The target is a ubiquitin-like domain-containing protein from flowering plants (Mesangiospermae), possibly just one domain of it. Its site, rich in arginine and lysine, is formed mostly by loops and strands. The binder is an antibody Fv, numbered sequentially along each chain. All structures and binding outcomes here are computed, and none is measured.

Target: MKVTVVSRSGRELVKGGLELNDSASVADLQEAIYKRTKKFYPSRQRLTLPLPPGSKDRPIVLNYKKSLKDYCDGNSDNITVVFKDLGPQVSYARFFSGSTWVL

Starting binder: VH: EVQLQESGPSLVKPSQTLSLTCSVTGDSIASGAWSWIRKFPGNKLEYMGYINFDGRTYYHPSLKSRISITRDTSKNQHYLQLSSVTTEDTATYYCANEDFDYWGEGTLVTVSA VL: DIVLTQSPATLSVTPGDSVSLSCRASQSVDKELHWYQQKSHESPRLLIKYASTRLSGIPSRFSGSGSGTDFTLSINSVETEDFGMYFCQQDLSYPYTFGGGTKLEIK

Folding the sequences together gives this model.
């Protein structure tokens, strides 16, 4: 499956997108973003589904434990996600075990 | 319509903790990131930090040892705490939403003995 | 930190004049640069986001241009309500930073 990663301004964060297995998780996407950017480790990332221009809806936040296909249309092998850099974090990785973040 | 309002003391003594509340109406703080910005005398603006809806925070490096940003989603409020204040912390304090298209009215906090 | 340098510091004009305000970044901010107006005793008002996108309700006499390091806010035919402070701000890189401002004042 192909994942297009854009900033909130619409600019591609990763040129040409990312190719991932159809079974890939959001966590796998976060690692792929880190590998390609060398900067944005998973805990710096907030990933959401895009909204139509002018929408007042709350964006759907991608859960790192879920499959990317949980967020796809049924017949699509492509997904676009919106990236926000959350800045430096205490831990490089996101792992929810109770109330702590783990690398 | 989204509205933000800062509240807290307008006068704080040096070495004390400055504590402010941002009350949000017309939107939920259960999504997005919510920011604090201050404006010093002389029109200098400083981005202080934010809290994301999931509790992740960012703090300006010059403030990181003294700042705490927290939230209470049941009250739809965000909080700023700045410890060990000096007269250099005298400023107008604003809260803002993630896209910075909604700001509070601002509250002047004076640090004076 | 990314330093935003605004020029001129003060711009004195007569209503009806057209003006350009400059913001120069110390390193590329791509299009992640935003313009605010702040009048006395008011909160900052976002005018332009992402260098050139005017917010709803902002008069068409305001326009923004540029990318990378060199940005311009243009005001065609300045009106009396336009006088005040103008700030640029970048949110590409932490810490987010503001320019020092340009004061637009009546001649």
């Amino acid at each position: 499956m192909k994942v297009t990663v854009v900033s909130r301004s619409g600019r591609e964060l990763v040129k040409g997108g990312l190719e991932l297995n159809d079974s890939a998780s959001v966590a796998d996407l976060q690692e792929a973003i880190y590998k390609r950017t060398k900067k944005f480790y998973p805990s710096r990332q907030r990933l959401t589904l895009p909204l139509p221009p002018g929408s007042k809806d709350r964006p759907i936040v991608l859960n790192y434990k879920k499959s990317l296909k949980d967020y796809c249309d049924g017949n699509s092998d492509n997904i676009t996600v919106v990236f926000k850099d959350l800045g430096p974090q205490v831990s490089y990785a996101r792992f929810f075990s109770g109330s702590t973040w783990v690398l | 319509e989204v509205q933000l309002q800062e509240s807290g003391p307008s006068l704080v003594k040096p070495s004390q903790t400055l504590s402010l509340t941002c009350s949000v109406t017309g939107d939920s703080i259960a999504s997005g990131a919510w920011s604090w910005i201050r404006k010093f005398p002389g029109n200098k603006l400083e981005y202080m930090g934010y809290i994301n809806f999931d509790g992740r925070t960012y703090y300006h490096p010059s403030l990181k040892s003294r700042i705490s940003i927290t939230r209470d989603t049941s009250k739809n409020q965000h909080y700023l705490q700045l410890s060990s204040v000096t007269t250099e912390d005298t400023a107008t304090y604003y809260c803002a939403n993630e896209d910075f298209d909604y700001w509070g009215e601002g509250t002047l906090v004076t640090v004076s003995a | 930190d990314i330093v935003l340098t605004q020029s001129p510091a003060t711009l004195s004009v007569t209503p009806g004049d057209s003006v350009s305000l400059s913001c120069r970044a110390s390193q590329s901010v791509d299009k992640e640069l935003h313009w605010y107006q702040q009048k006395s005793h008011e909160s900052p008002r976002l005018l332009i986001k992402y260098a050139s996108t005017r917010l709803s309700g902002i008069p068409s006499r305001f326009s923004g241009s540029g990318s990378g390091t060199d940005f311009t806010l243009s005001i065609n035919s300045v009106e009396t309500e336009d006088f005040g402070m103008y700030f640029c701000q970048q949110d590409l890189s932490y810490p987010y930073t503001f320019g020092g401002g340009t004061k637009l004042e009546i001649k």

Each variant is compared with the reference, the best design so far, initially the starting binder.

## Light-chain Y94K/Y96E

Light-chain Tyr94 lies against target Asp85, Leu86 and Gly87, hydrogen-bonding to the Asp85 backbone, while Tyr96 hydrogen-bonds to target Lys84. With Y94K/Y96E, predicted binding declines sharply. No reliable pose emerges. Charges may be poor substitutes for these rings, but neither mutation can be blamed alone.

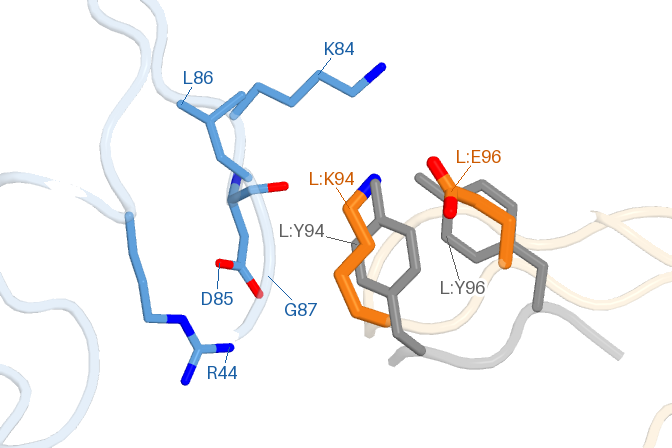
Light-chain Y94K/Y96E near target Lys84, Asp85 and Leu86, with old side chains gray, new ones orange and target residues blue. Throughout, dashed lines are the polar contacts of just the one model drawn; the text goes by what most predictions agree on, which may be fewer bonds.

## Light-chain Y50H/Y96R

Light-chain Tyr50 rests on target Ser9, and Tyr96 bonds to target Lys84. For Y50H/Y96R, computed binding is far lower. The complex cannot be placed with confidence. Repulsion between Arg96 and Lys84 is plausible, though His50 may contribute.

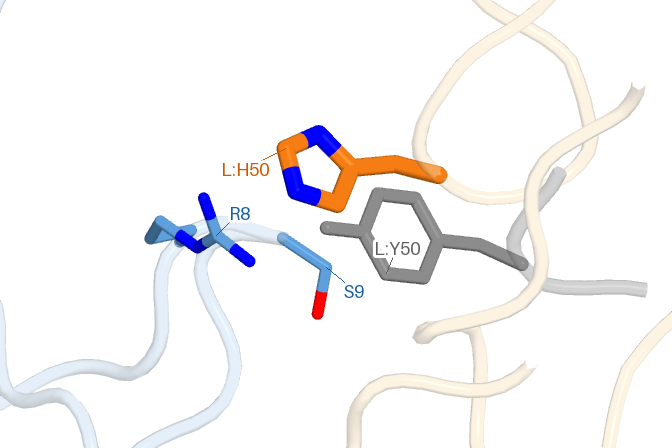
Light-chain Y50H beside target Arg8 and Ser9.

## Heavy-chain A33Y

Heavy-chain Ala33, in CDR-H1, only grazes target Arg46. With A33Y, the modelled association deteriorates greatly. No dependable pose results, perhaps because a tyrosine ring needs more room than this position offers.

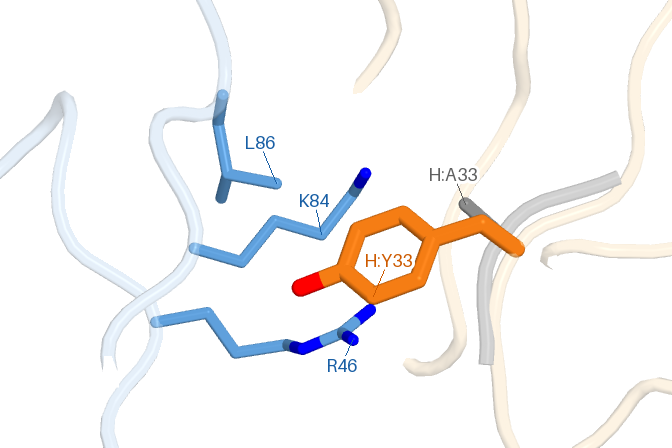
Heavy-chain A33Y, laid onto the earlier design's pose, near target Arg46, Lys84 and Leu86.

## Heavy-chain S28R with light-chain Y96I

Heavy-chain Ser28 hydrogen-bonds to target Arg58, as light-chain Tyr96 does to target Lys84. This variant's predicted affinity falls far below the reference's. Arg28 hardly reaches Arg58, and Ile96 has no lasting partner. Despite gains elsewhere, heavy-chain Arg56 loses target Gln45 and Leu86. Like charges at 28 or the missing ring at 96 could be responsible.

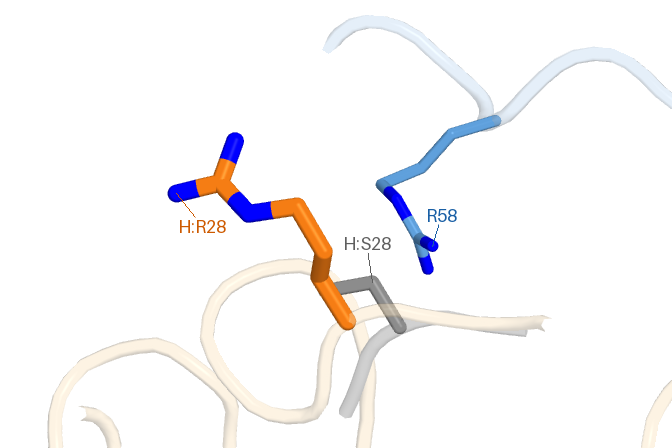
Heavy-chain S28R beside target Arg58.

## Heavy-chain N52G

Heavy-chain Asn52, in CDR-H2, hydrogen-bonds to target Arg46 and leans on Leu86. The N52G mutant is expected to bind much less avidly. Glycine keeps neither contact, the pose shifts, and heavy-chain Arg56 again loses Gln45 and Leu86. Asn52 probably helps seat the whole loop.

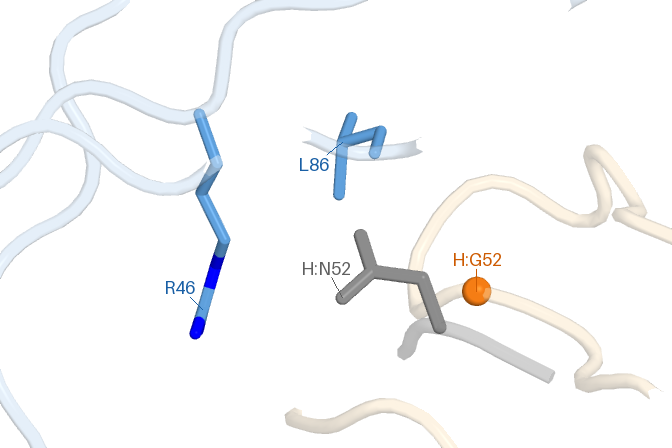
Heavy-chain N52G near target Arg46 and Leu86.

## Heavy-chain S28G

Here the mutation falls on heavy-chain Ser28 alone, the hydrogen-bond partner of target Arg58. S28G leaves predicted binding about the same, and the reference stays. Gly28 makes no stable contact, and heavy-chain Glu98 loses its salt bridge to target Lys84. Neither interaction seems essential.

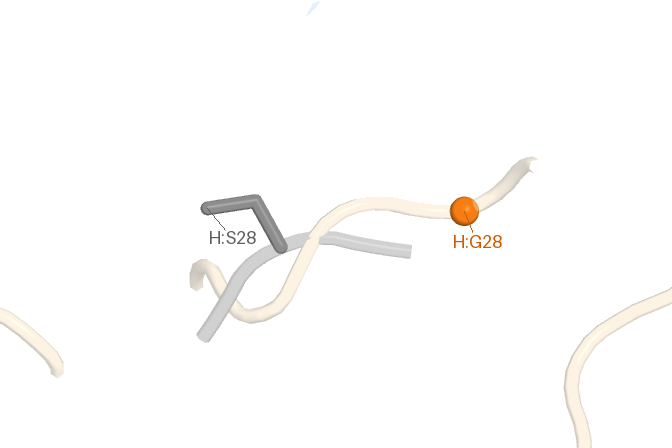
Heavy-chain S28G, with the old binder laid onto the new pose and no target residue close enough to draw.

## Heavy-chain E98R

Heavy-chain Glu98, in CDR-H3, forms salt bridges with target Arg8, Arg46 and Lys84. The computed outcome of E98R is a steep decline. The binder finds no convincing pose, probably because a positive charge now faces a positive cluster.

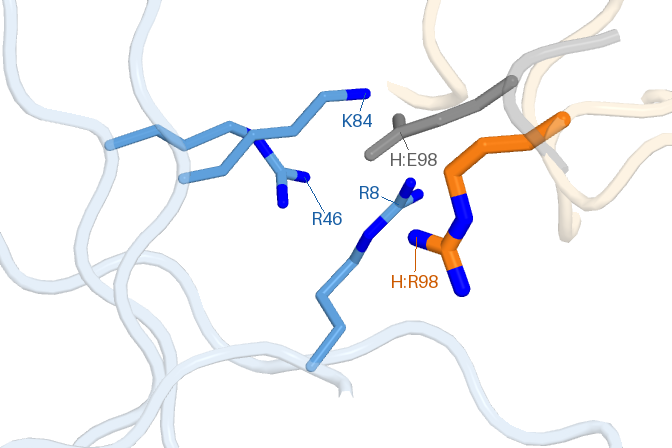
Heavy-chain E98R among target Arg8, Arg46 and Lys84.

## Light-chain Y94H

Light-chain Tyr94 covers target Asp85 through Gly87 and bonds to the Asp85 backbone. For Y94H, predicted binding is much lower. No trustworthy pose remains. The smaller, more polar ring may suit this stretch poorly.

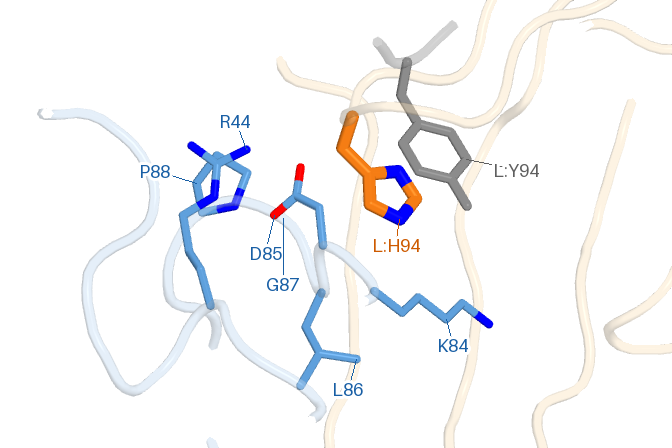
Light-chain Y94H near target Asp85, Leu86 and Gly87.

## Heavy-chain E98D

Heavy-chain Glu98 pairs with target Arg8, Arg46 and Lys84, and aspartate is one methylene shorter. With E98D, the modelled association weakens markedly. The pose becomes uncertain although the charge is preserved, suggesting that reach matters too.

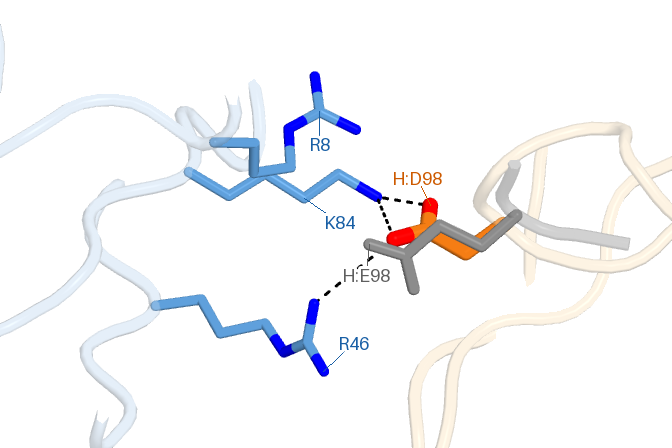
Heavy-chain E98D among target Arg8, Arg46 and Lys84.

## Light-chain Y50W

Light-chain Tyr50, in CDR-L2, sits against target Ser9. The Y50W variant has higher predicted affinity and becomes the reference. Trp50 touches both Ser9 and Arg8, so its broader ring probably covers this loop better. The loss of heavy-chain Glu98's bridge to Lys84 is tolerated.

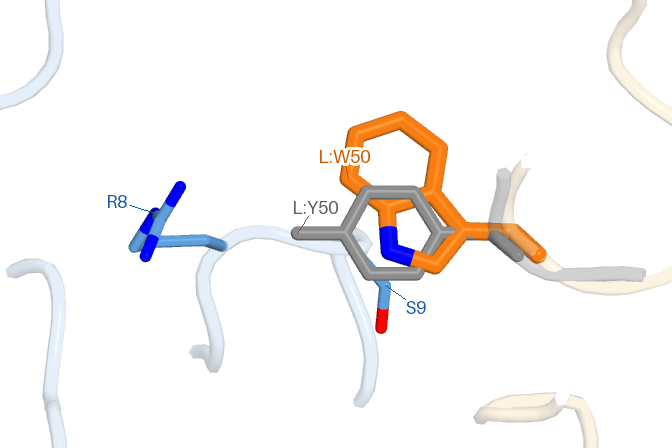
Light-chain Y50W beside target Arg8 and Ser9.

## Heavy-chain N52Y

In the reference, now carrying light-chain Trp50, heavy-chain Asn52 still bonds to target Arg46 and contacts Leu86. The N52Y mutant is predicted to bind less avidly. Tyr52 touches both but forms no hydrogen bond. Despite new salt bridges elsewhere, heavy-chain Phe53 loses target Val61, and Arg56 loses Gln45 and Leu86. Bulk apparently cannot replace asparagine's polar fit.

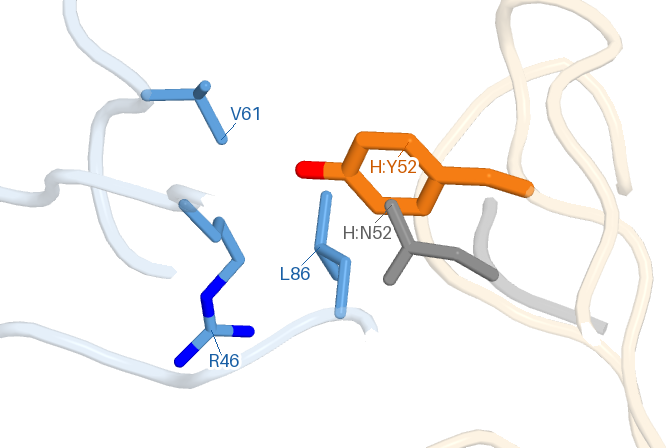
Heavy-chain N52Y near target Arg46, Val61 and Leu86.

## Heavy-chain N52Y/E98D

Heavy-chain Asn52 contacts target Arg46 and Leu86, while Glu98 bridges Arg8 and Arg46. N52Y/E98D makes computed binding far worse. The pose shifts, and Tyr52 again packs without hydrogen-bonding. Asp98 pairs with Arg46 and Lys84 but misses Arg8, which heavy-chain Asp99 also loses. As N52Y alone costs less, the shorter acid probably adds to the damage.

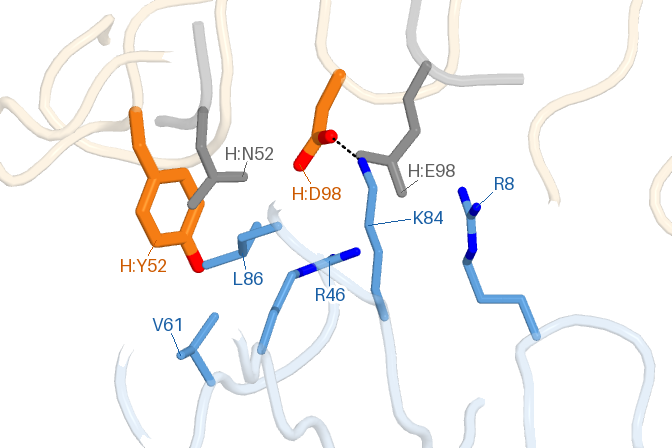
Heavy-chain N52Y/E98D near target Arg8, Arg46, Lys84 and Leu86.

## Heavy-chain Y50N with light-chain Y94L

Heavy-chain Tyr50 lies on target Leu86 and hydrogen-bonds to its backbone, while light-chain Tyr94 covers target Asp85 through Gly87. Together, these mutations improve predicted binding, and both enter the reference. Asn50 has no persistent contact, and Leu94 merely brushes the target. Heavy-chain Glu98 regains Lys84 and Ser28 bonds to Arg58, while light-chain Trp50 loses Arg8 and Tyr96 loses its Lys84 bond. These contacts do not explain the gain, and neither mutation can claim it alone.

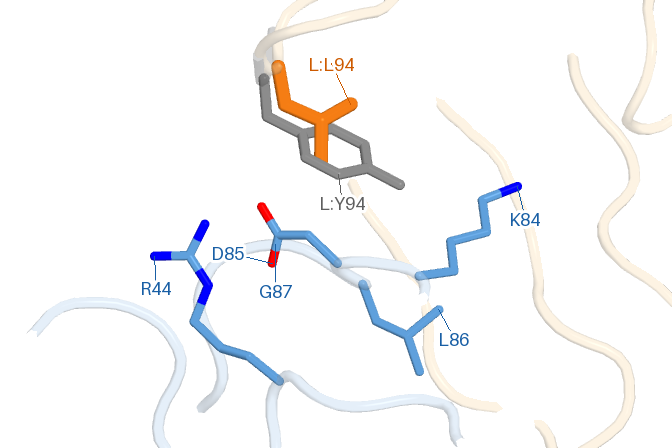
Light-chain Y94L near target Asp85, Leu86 and Gly87.

## Heavy-chain R56F

Heavy-chain Arg56 hydrogen-bonds to the backbone of target Ser43 and Gln45, and lies against Leu86, Gln89 and Trp101. For R56F, expected binding is far lower. Phe56 touches Ser43, Gln89, Val90 and Ser91 in a shifted pose, and heavy-chain Asn52 loses its Arg46 bond. A ring with no hydrogen-bond donors probably cannot anchor the loop as arginine does.

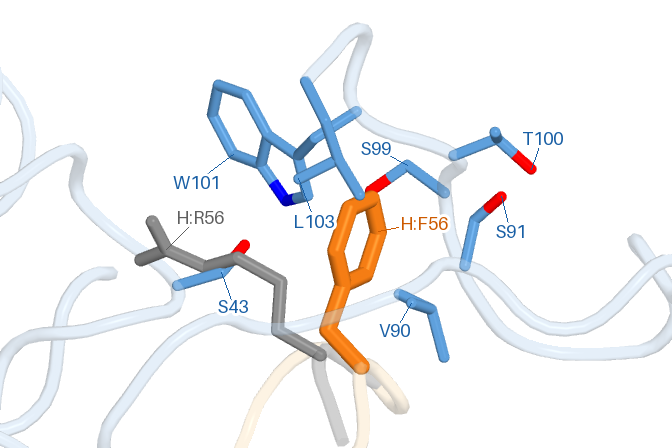
Heavy-chain R56F near target Ser43, Val90, Ser91 and Trp101, with the old binder laid onto the new pose.

## Heavy-chain N52D with light-chain Y96W

Heavy-chain Asn52 contacts target Arg46 and Leu86, while light-chain Tyr96 now only skims target Lys84. With N52D/Y96W, the modelled association deteriorates severely. No credible pose is found. Aspartate might seem suited to Arg46, but losing the amide or crowding position 96 could each outweigh that attraction.

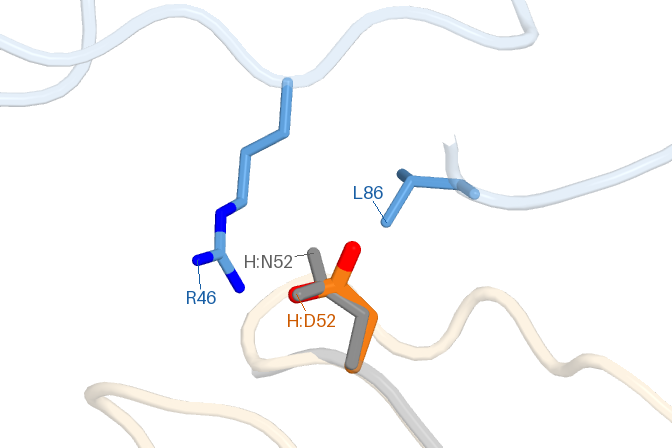
Heavy-chain N52D, laid onto the earlier design's pose, near target Arg46 and Leu86.

## What the target wants

The best design carries heavy-chain Y50N and light-chain Y50W/Y94L. It is predicted to bind better than the start, with moderate confidence in its interface.

Final binder: VH: EVQLQESGPSLVKPSQTLSLTCSVTGDSIASGAWSWIRKFPGNKLEYMGNINFDGRTYYHPSLKSRISITRDTSKNQHYLQLSSVTTEDTATYYCANEDFDYWGEGTLVTVSA VL: DIVLTQSPATLSVTPGDSVSLSCRASQSVDKELHWYQQKSHESPRLLIKWASTRLSGIPSRFSGSGSGTDFTLSINSVETEDFGMYFCQQDLSLPYTFGGGTKLEIK

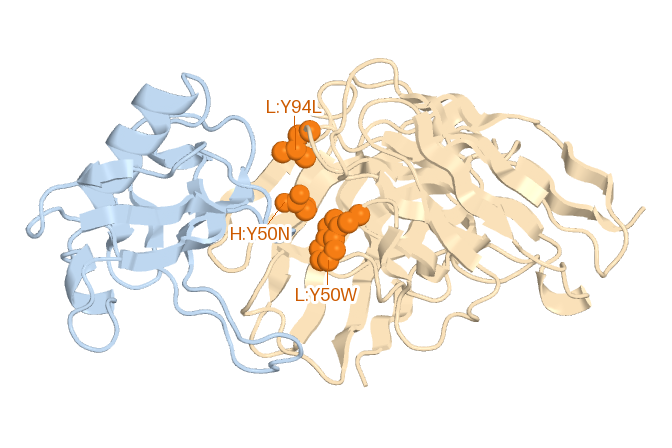
The final complex, with the target pale blue, the binder pale orange and side chains that differ from the start as orange spheres.

The predictions favor acids facing the target's basic residues. Heavy-chain 98 needs glutamate's charge and length to span Arg8, Arg46 and Lys84. Heavy-chain Asp99 and light-chain Asp30 and Glu32 pair with target Arg8 or Arg11, though their importance is untested.

In CDR-H2, the predictions favor asparagine at 52 for target Arg46 and arginine at 56 for the Ser43 and Gln45 backbone. Light-chain 50 does best with a broad aromatic ring over target Ser9. Light-chain 94 accepts tyrosine, or leucine alongside heavy-chain Asn50, whereas heavy-chain Ser28 appears dispensable.

The models argue against bulk at heavy-chain 33, a shortened or reversed charge at heavy-chain 98, and histidine at light-chain 94. Light-chain Tyr96 is safest retained, since every variant replacing it is predicted to bind far worse, although each also carries another mutation.